Client: The target is a response regulatory domain-containing protein from Methylobacteriaceae.

Target sequence: MSIPPNASATRVLIVEDEDLVRMMAVDMLEDAGFAVVEAACADEAWAILQSRSDIGVLFTDIEMPGSMNGFVLAARVAERWPQIRLVITSGRCRPAPRDVPDHGMFVPKPYLADQVLRAFERARAH

Starting minibinder: NRRRRRLRRIKRKLRAELELTLEHVRELKRRIRSGEATDEDREEFAWYKDYKVRWLEKYVERIVEMDEDDDEDTRFFKEMVKKLKEEVKDQ

Predicted starting complex, target first:
């Protein structure tokens, strides 16, 4: 399917601790024309967000090990950078409604390219 | 280069994932057929059938597109997806 690259300016920060999932997602997003920055944990993602001003979408797993989980990360990002669109993913099929930030989108794992891209289109900045 | 190193790492991870998934699906199927399955086992099997196996198939398709030179890995990945699809069939 050939589509003009009109959305290529959007930079996505993907936060995913599982190497296979992260690498395949990066490939998928780059193939769709996005610029991608990757992080293996929430702390790394936070440092990236503090050092960059060009992140338009945060695509994060909420079920990550570590000192800060993806839910805390998403909440802090929503507060500090309301212009960043939030898309969260989880291995759970049906998270509680309160686990999804307002105007954010949820994509269950395992996800396919079309599910993620539609979530990106539907997610709204605050 | 960096892309080639990433592809090799992906293939290694995908091999391990396919092997573990097949073993787990077979065990869930055994439990279902023997009447030993819990509701959680049945839900997990449905998740493999409806989502995970399809997701792994798409990963394999992408890898095959990216690396047509690696005959042994490509054959293994295709065969494993075929096995997984057969294991999750209802009939």
């Amino acid at each position: 399917m050939s589509i003009p690259p009109n959305a290529s300016a959007t930079r996505v920060l993907i936060v995913e601790d599982e190497d296979l999932v992260r690498m395949m997602a990066v490939d998928m997003l780059e193939d769709a024309g996005f610029a991608v920055v990757e992080a293996a944990c929430a702390d790394e993602a936070w440092a990236i967000l503090q050092s960059r001003s060009d992140i338009g979408v945060l695509f994060t797993d909420i079920e990550m090990p570590g000192s800060m989980n993806g839910f805390v990360l998403a909440a802090r990002v929503a507060e500090r950078w309301p212009q960043i669109r939030l898309v969260i993913t989880s291995g759970r099929c049906r998270p509680a409604p309160r686990d999804v930030p307002d105007h954010g989108m949820f994509v269950p794992k395992p996800y396919l390219a079309d599910q993620v891209l539609r979530a990106f289109e539907r997610a709204r900045a605050h | 280069n960096r892309r080639r190193r990433r592809l090799r790492r992906i293939k290694r991870k995908l091999r391990a994932e396919l092997e573990l998934t097949l073993e787990h699906v077979r065990e869930l199927k055994r439990r279902i057929r023997s009447g030993e399955a819990t509701d959680e086992d049945r839900e997990e099997f449905a998740w493999y059938k409806d989502y995970k196996v399809r997701w792994l198939e798409k990963y394999v398709e992408r890898i095959v597109e990216m690396d047509e030179d690696d005959d042994e890995d490509t054959r293994f990945f295709k065969e494993m997806v075929k096995k997984l699809k057969e294991e999750v069939k209802d009939q």

Consultant: Every structure and binding outcome here is computed; nothing is measured.

Client: What does R6M do to the binder?

Consultant: Predicted affinity decreases sharply. Arg6, in the binder's first helix, only brushes target Met23, Val26 and Glu30, yet the mutant has no reliable placement. Losing a positive charge near acidic Glu30 may be the cause.

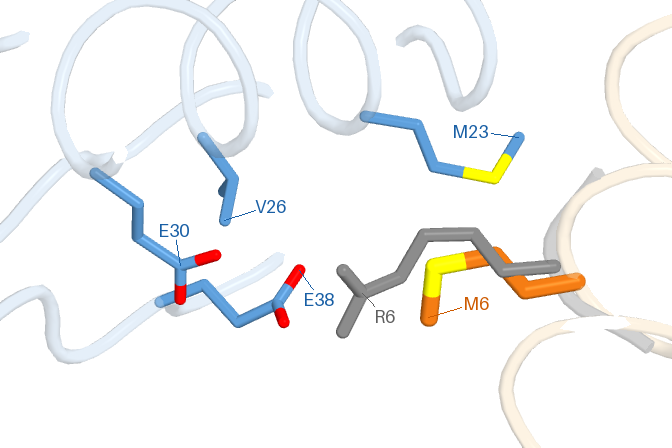
R6M near target Met23, Val26, Glu30 and Glu38, with the old side chain gray, the new one orange and target residues blue. Here and below, any dashes link polar atoms that lie close in one sampled model; the description keeps to bonds found in a majority of the models.

Client: And L14W+M66Y?

Consultant: The pair is predicted to be deleterious. Binder Leu14 rests against target Leu20, and binder Met66 grazes target Asp27. With both enlarged, the binding position becomes uncertain. Crowding is plausible, but neither mutation can be singled out.

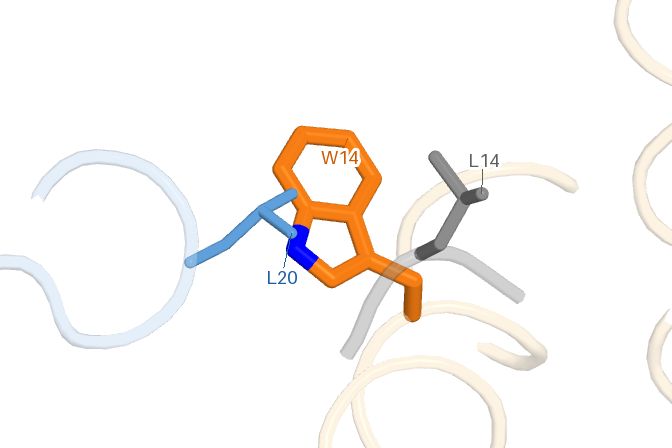
L14W beside target Leu20.

Client: How about I10L+Y51L?

Consultant: Predicted affinity decreases. Binder Ile10 sits against target Met23 and Met24, while Tyr51, in the second helix, meets target loop residue Pro110. The mutant cannot be placed with confidence. Both positions stay hydrophobic, so side-chain shape may matter at one or both.

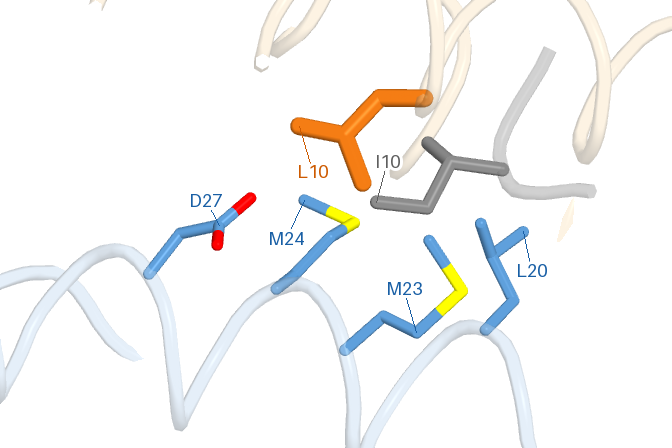
I10L among target Leu20, Met23, Met24 and Asp27.

Client: What happens with L14A+Y59L?

Consultant: This is predicted to be neutral, so the starting design remains the running best. Alanine at 14 keeps only a faint touch on target Leu20, but leucine at 59 covers target Leu20 and Met24 as tyrosine does. Binder Trp55 also reaches Leu20, perhaps compensating.

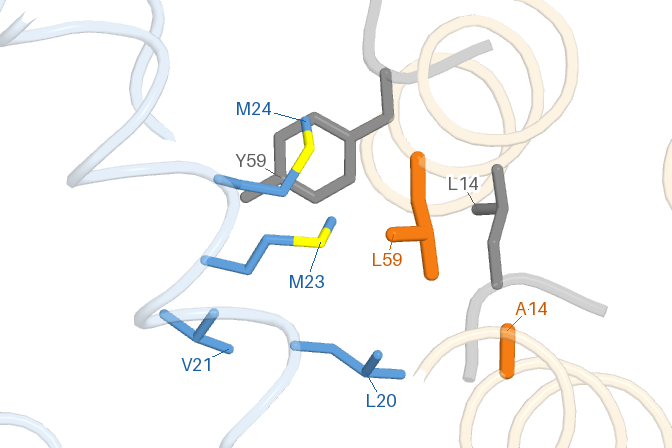
Y59L and L14A with target Leu20, Val21, Met23 and Met24.

Client: And R54V?

Consultant: Predicted affinity is essentially unchanged. Neither arginine nor valine at this second-helix position makes a lasting contact with the target, which probably explains the indifference. The mutation is not kept.

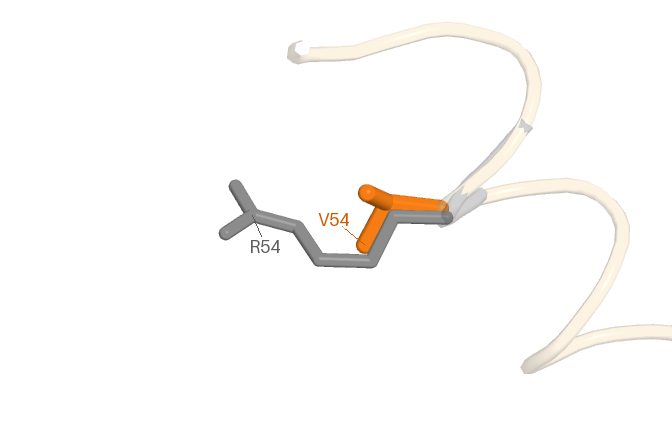
R54V, with no target residue close enough to show.

Client: What about reversing a charge with E17K?

Consultant: That is predicted to be deleterious. Glu17, in the binder's first helix, leans on target Leu20, and with lysine no dependable binding mode emerges. There is no salt bridge to lose, so the contacts leave the result unexplained.

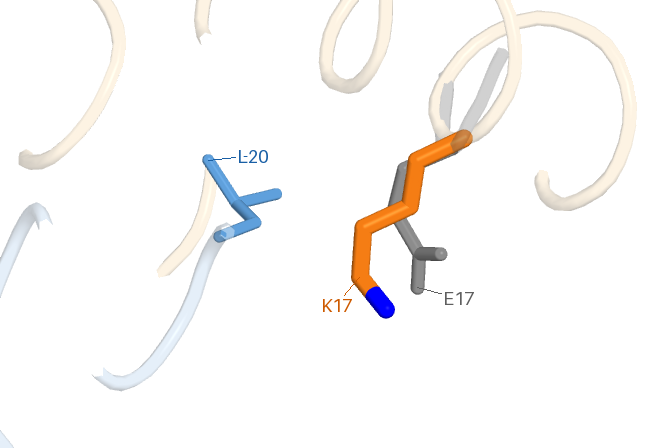
E17K next to target Leu20.

Client: How does I10D fare?

Consultant: Predicted affinity decreases, and the binder's placement is again uncertain. Aspartate puts a charge where Ile10 meets target Met23 and Met24. Those methionines presumably prefer a hydrophobic partner, though the leucine-containing mutant hints that hydrophobicity alone may not suffice.

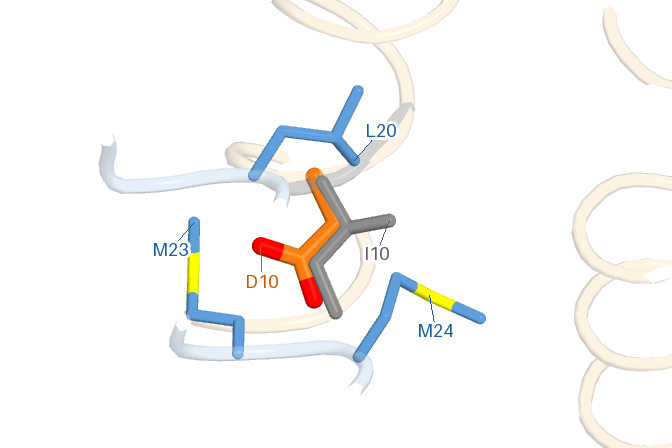
I10D facing target Leu20, Met23 and Met24.

Client: What does R62Y+I63W give?

Consultant: Predicted affinity increases, making this the running best. Binder Arg62 contacts target Met24 and forms salt bridges with Asp27 and Asp31. Tyrosine gives up those bridges but lies against Met24 and Met28 and hydrogen-bonds to Asp27. Binder Ile63 skims Met24, whereas tryptophan there has no stable contact.

In the binder's first helix, Arg2 now pairs with target Glu30, Arg3 meets Asp31 and Arg6 meets Val26. A ring with a hydroxyl seems suited to this boundary between methionines and acids, although the two mutations share the credit.

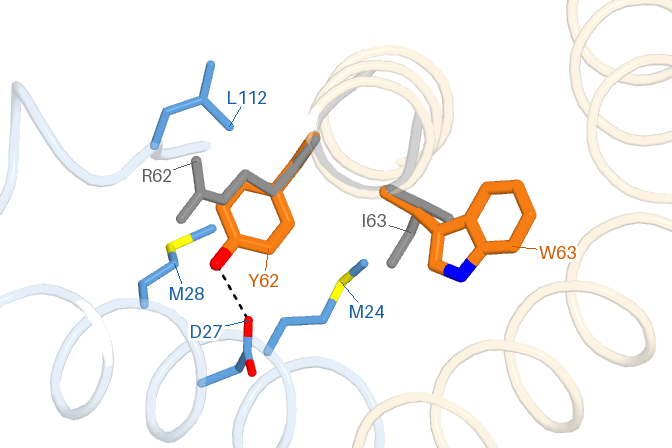
R62Y and I63W with target Met24, Asp27, Met28 and Leu112.

Client: And adding W55L+K58M?

Consultant: The pair is predicted to be strongly beneficial and becomes the running best. Binder Trp55 touches target Val21 and Pro110; leucine retains only Pro110. Binder Lys58, now against Pro110, gives way to a methionine spanning Pro110, Tyr111 and Leu112.

Binder Tyr51 also gains target Lys109 and Pro110, while binder Trp47 leaves target Arg92. Less bulk at 55 and no charge at 58 may let the helix settle against this largely hydrophobic loop, but their contributions cannot be separated.

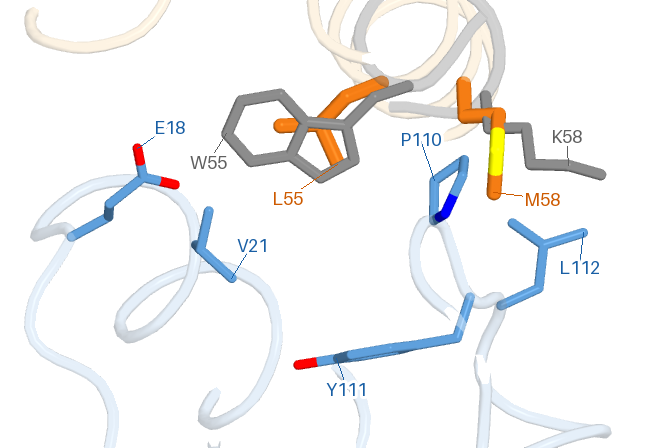
W55L and K58M with target Glu18, Val21, Pro110, Tyr111 and Leu112.

Client: What about L7A+L56D?

Consultant: Predicted affinity decreases greatly. Binder Leu7 and Leu56 lightly touch target Asp27 and Leu20, respectively, and neither replacement holds a contact. Binder Trp63 gains target Met23 and Met24, and Tyr51 trades Pro110 for Gly91, but binder Arg3 and Ile10 lose their packing with Asp31 and Met24. The leucines may help support the binder's helices.

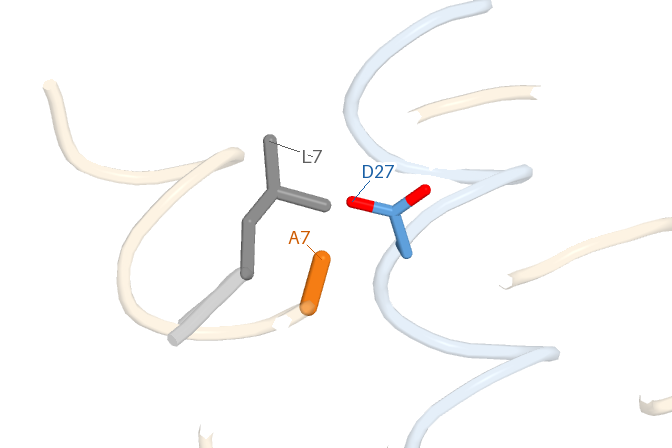
L7A near target Asp27.

Client: How does R3Q do?

Consultant: It is predicted to be deleterious. Binder Arg3 forms salt bridges with target Asp27 and Asp31, whereas neutral glutamine merely grazes Asp31. The bridge from binder Arg2 to target Glu30 also goes, though Trp47 regains target Arg92. This acidic patch appears to want positive charge.

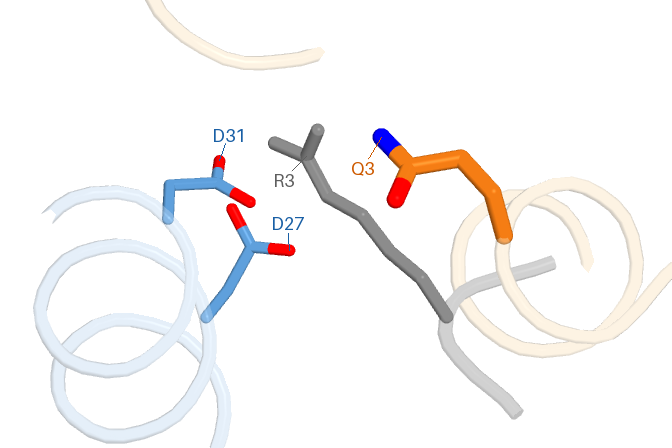
R3Q opposite target Asp27 and Asp31.

Client: And M58V?

Consultant: Predicted affinity increases, so this is the new running best. Valine keeps target Pro110 and Leu112 while giving up Tyr111. Further along the helix, binder Trp47 picks up target Arg92 and Tyr51 picks up Gly91. A compact hydrophobic residue may seat the helix better against the loops.

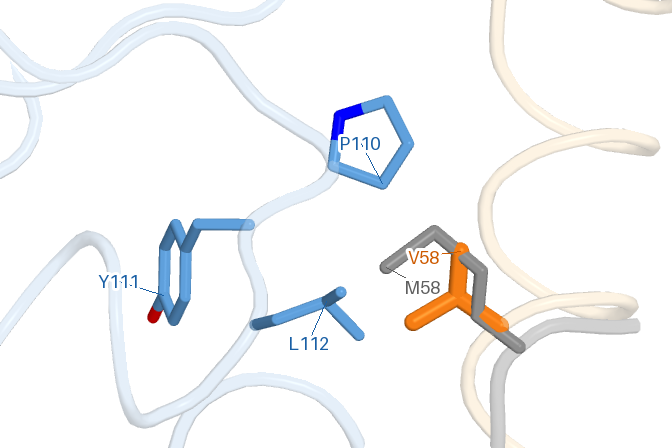
M58V against target Pro110, Tyr111 and Leu112.

Client: What does R3Q do with Val58 in place?

Consultant: Here too, predicted affinity decreases. Glutamine loses the bridges to target Asp27 and Asp31, and binder Tyr62 no longer rests against Asp27. New contacts, including a salt bridge from binder Lys52 to target Glu18, apparently fail to compensate.

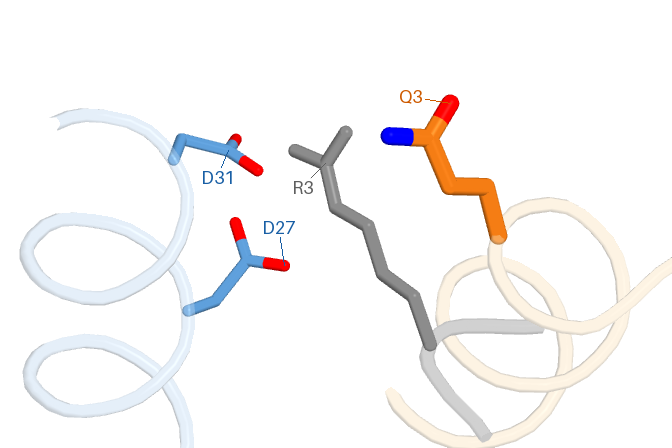
R3Q with target Asp27 and Asp31.

Client: And R3Q+K13Q?

Consultant: Together they are predicted to be strongly deleterious, and the binder adopts a different pose. Arg3's salt bridges disappear, as does binder Lys13's contact with target Leu20 and Met23; neither glutamine engages the target steadily. The loss exceeds that of R3Q alone, suggesting that lysine's long hydrocarbon stem or its charge contributes.

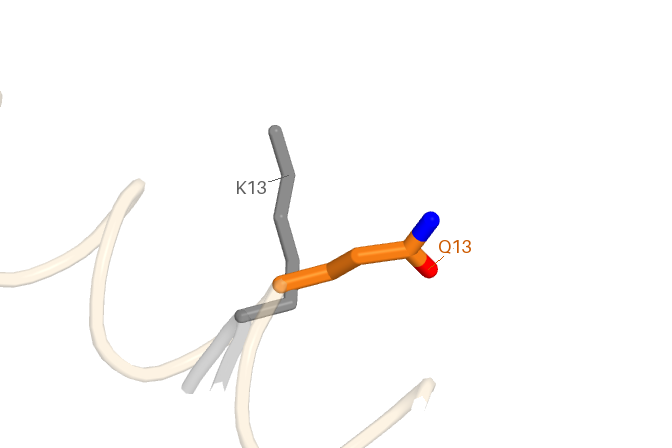
K13Q, with no target residue near enough to draw.

Client: What comes of W47R+Y59A?

Consultant: Predicted affinity decreases steeply, and the binder shifts. Binder Trp47 lies against target Arg92, while arginine there makes no lasting contact and might be repelled. Binder Tyr59 covers target Leu20, Val21 and Met24, but alanine reaches only Met24. Binder Arg6, Arg9 and Tyr51 lose contacts too. Since leucine at 59 is tolerated in an earlier pair, alanine may be too small, though either mutation could be responsible.

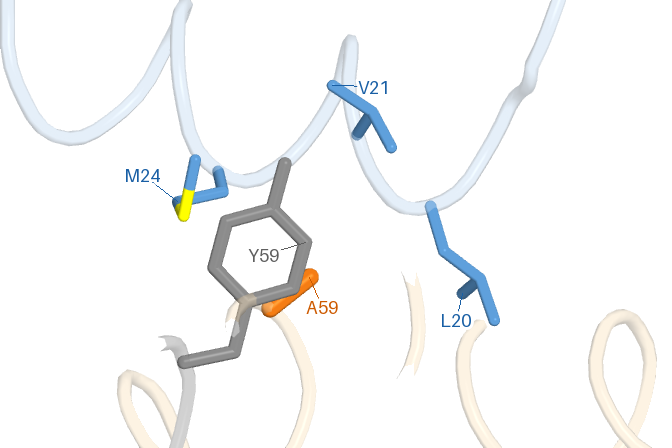
Y59A over target Leu20, Val21 and Met24.

Client: What about L56A?

Consultant: A large decrease in affinity is predicted. Binder Leu56 only brushes target Leu20, and alanine loses that touch. Farther away, binder Arg6 parts from target Val26, and Tyr62 stops resting against Asp27. So slight a direct contact hardly explains the loss. Leucine may brace the binder's fold, which would also fit the aspartate-containing mutant.

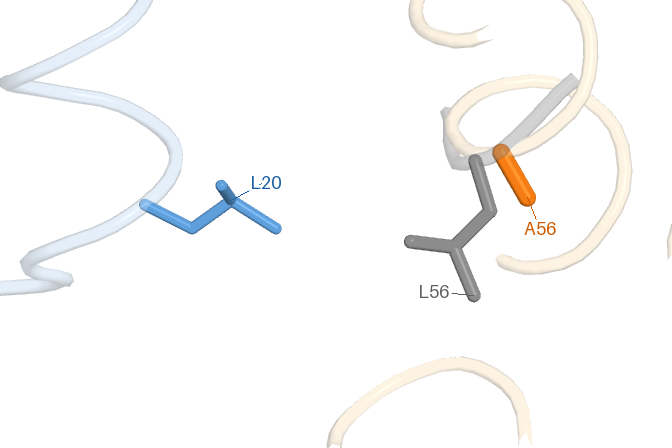
L56A near target Leu20.

Client: And R6M+Y62I?

Consultant: This is predicted to be highly deleterious, with the binder in another pose. In the running best, Arg6 contacts target Val26 and forms salt bridges with Asp27 and Glu30. Tyr62 meets target Met24 and Met28 and hydrogen-bonds to Asp27. Neither replacement keeps a stable contact, and neither can supply those polar interactions. The result agrees with R6M alone, but does not isolate Y62I.

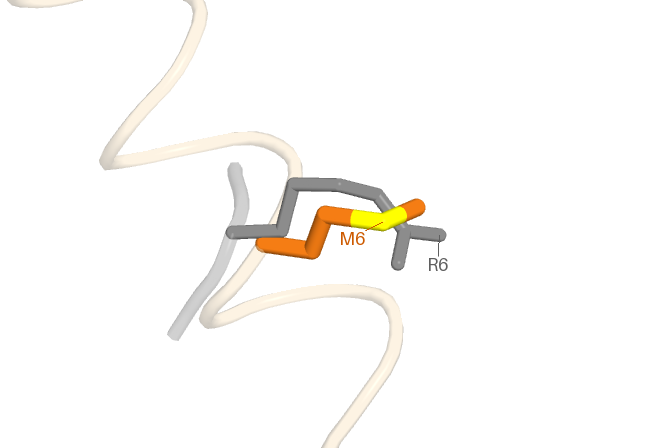
R6M, with no target residue close enough to appear.

Client: Which design is best overall?

Consultant: The one carrying W55L+K58V+R62Y+I63W relative to the start. Its predicted affinity is far higher, and its interface is modelled with confidence.

Final sequence: NRRRRRLRRIKRKLRAELELTLEHVRELKRRIRSGEATDEDREEFAWYKDYKVRLLEVYVEYWVEMDEDDDEDTRFFKEMVKKLKEEVKDQ

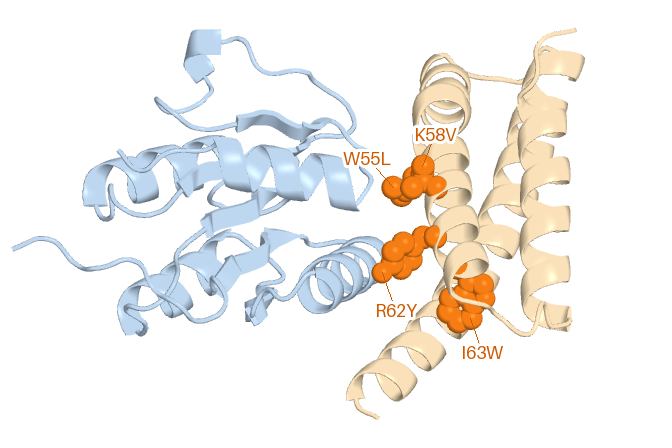
The final complex, with the target pale blue, the binder pale orange and side chains that differ from the start as orange spheres.

Client: So what does this target want from a binder?

Consultant: The predictions favor positive charge facing target Asp27, Glu30 and Asp31, supplied by binder Arg2, Arg3 and Arg6. Of these, Arg3 and Arg6 have direct support from single mutations.

Across target Leu20, Val21, Met23, Met24 and Met28, they favor hydrophobic cover from binder Ile10, a sizeable residue at 59, and Tyr62, which also hydrogen-bonds to Asp27. The long side chains of binder Arg9, Lys13 and Glu17 line this patch.

At target Pro110 and Leu112, they favor modest aliphatic residues, Leu55 and Val58, with binder aromatics Trp47 and Tyr51 reaching target Arg92, Gly91 and Lys109.

They disfavor neutralizing binder Arg3 or Arg6, putting aspartate at 10 or lysine at 17, and shrinking Leu56, which seems to matter despite hardly meeting the target.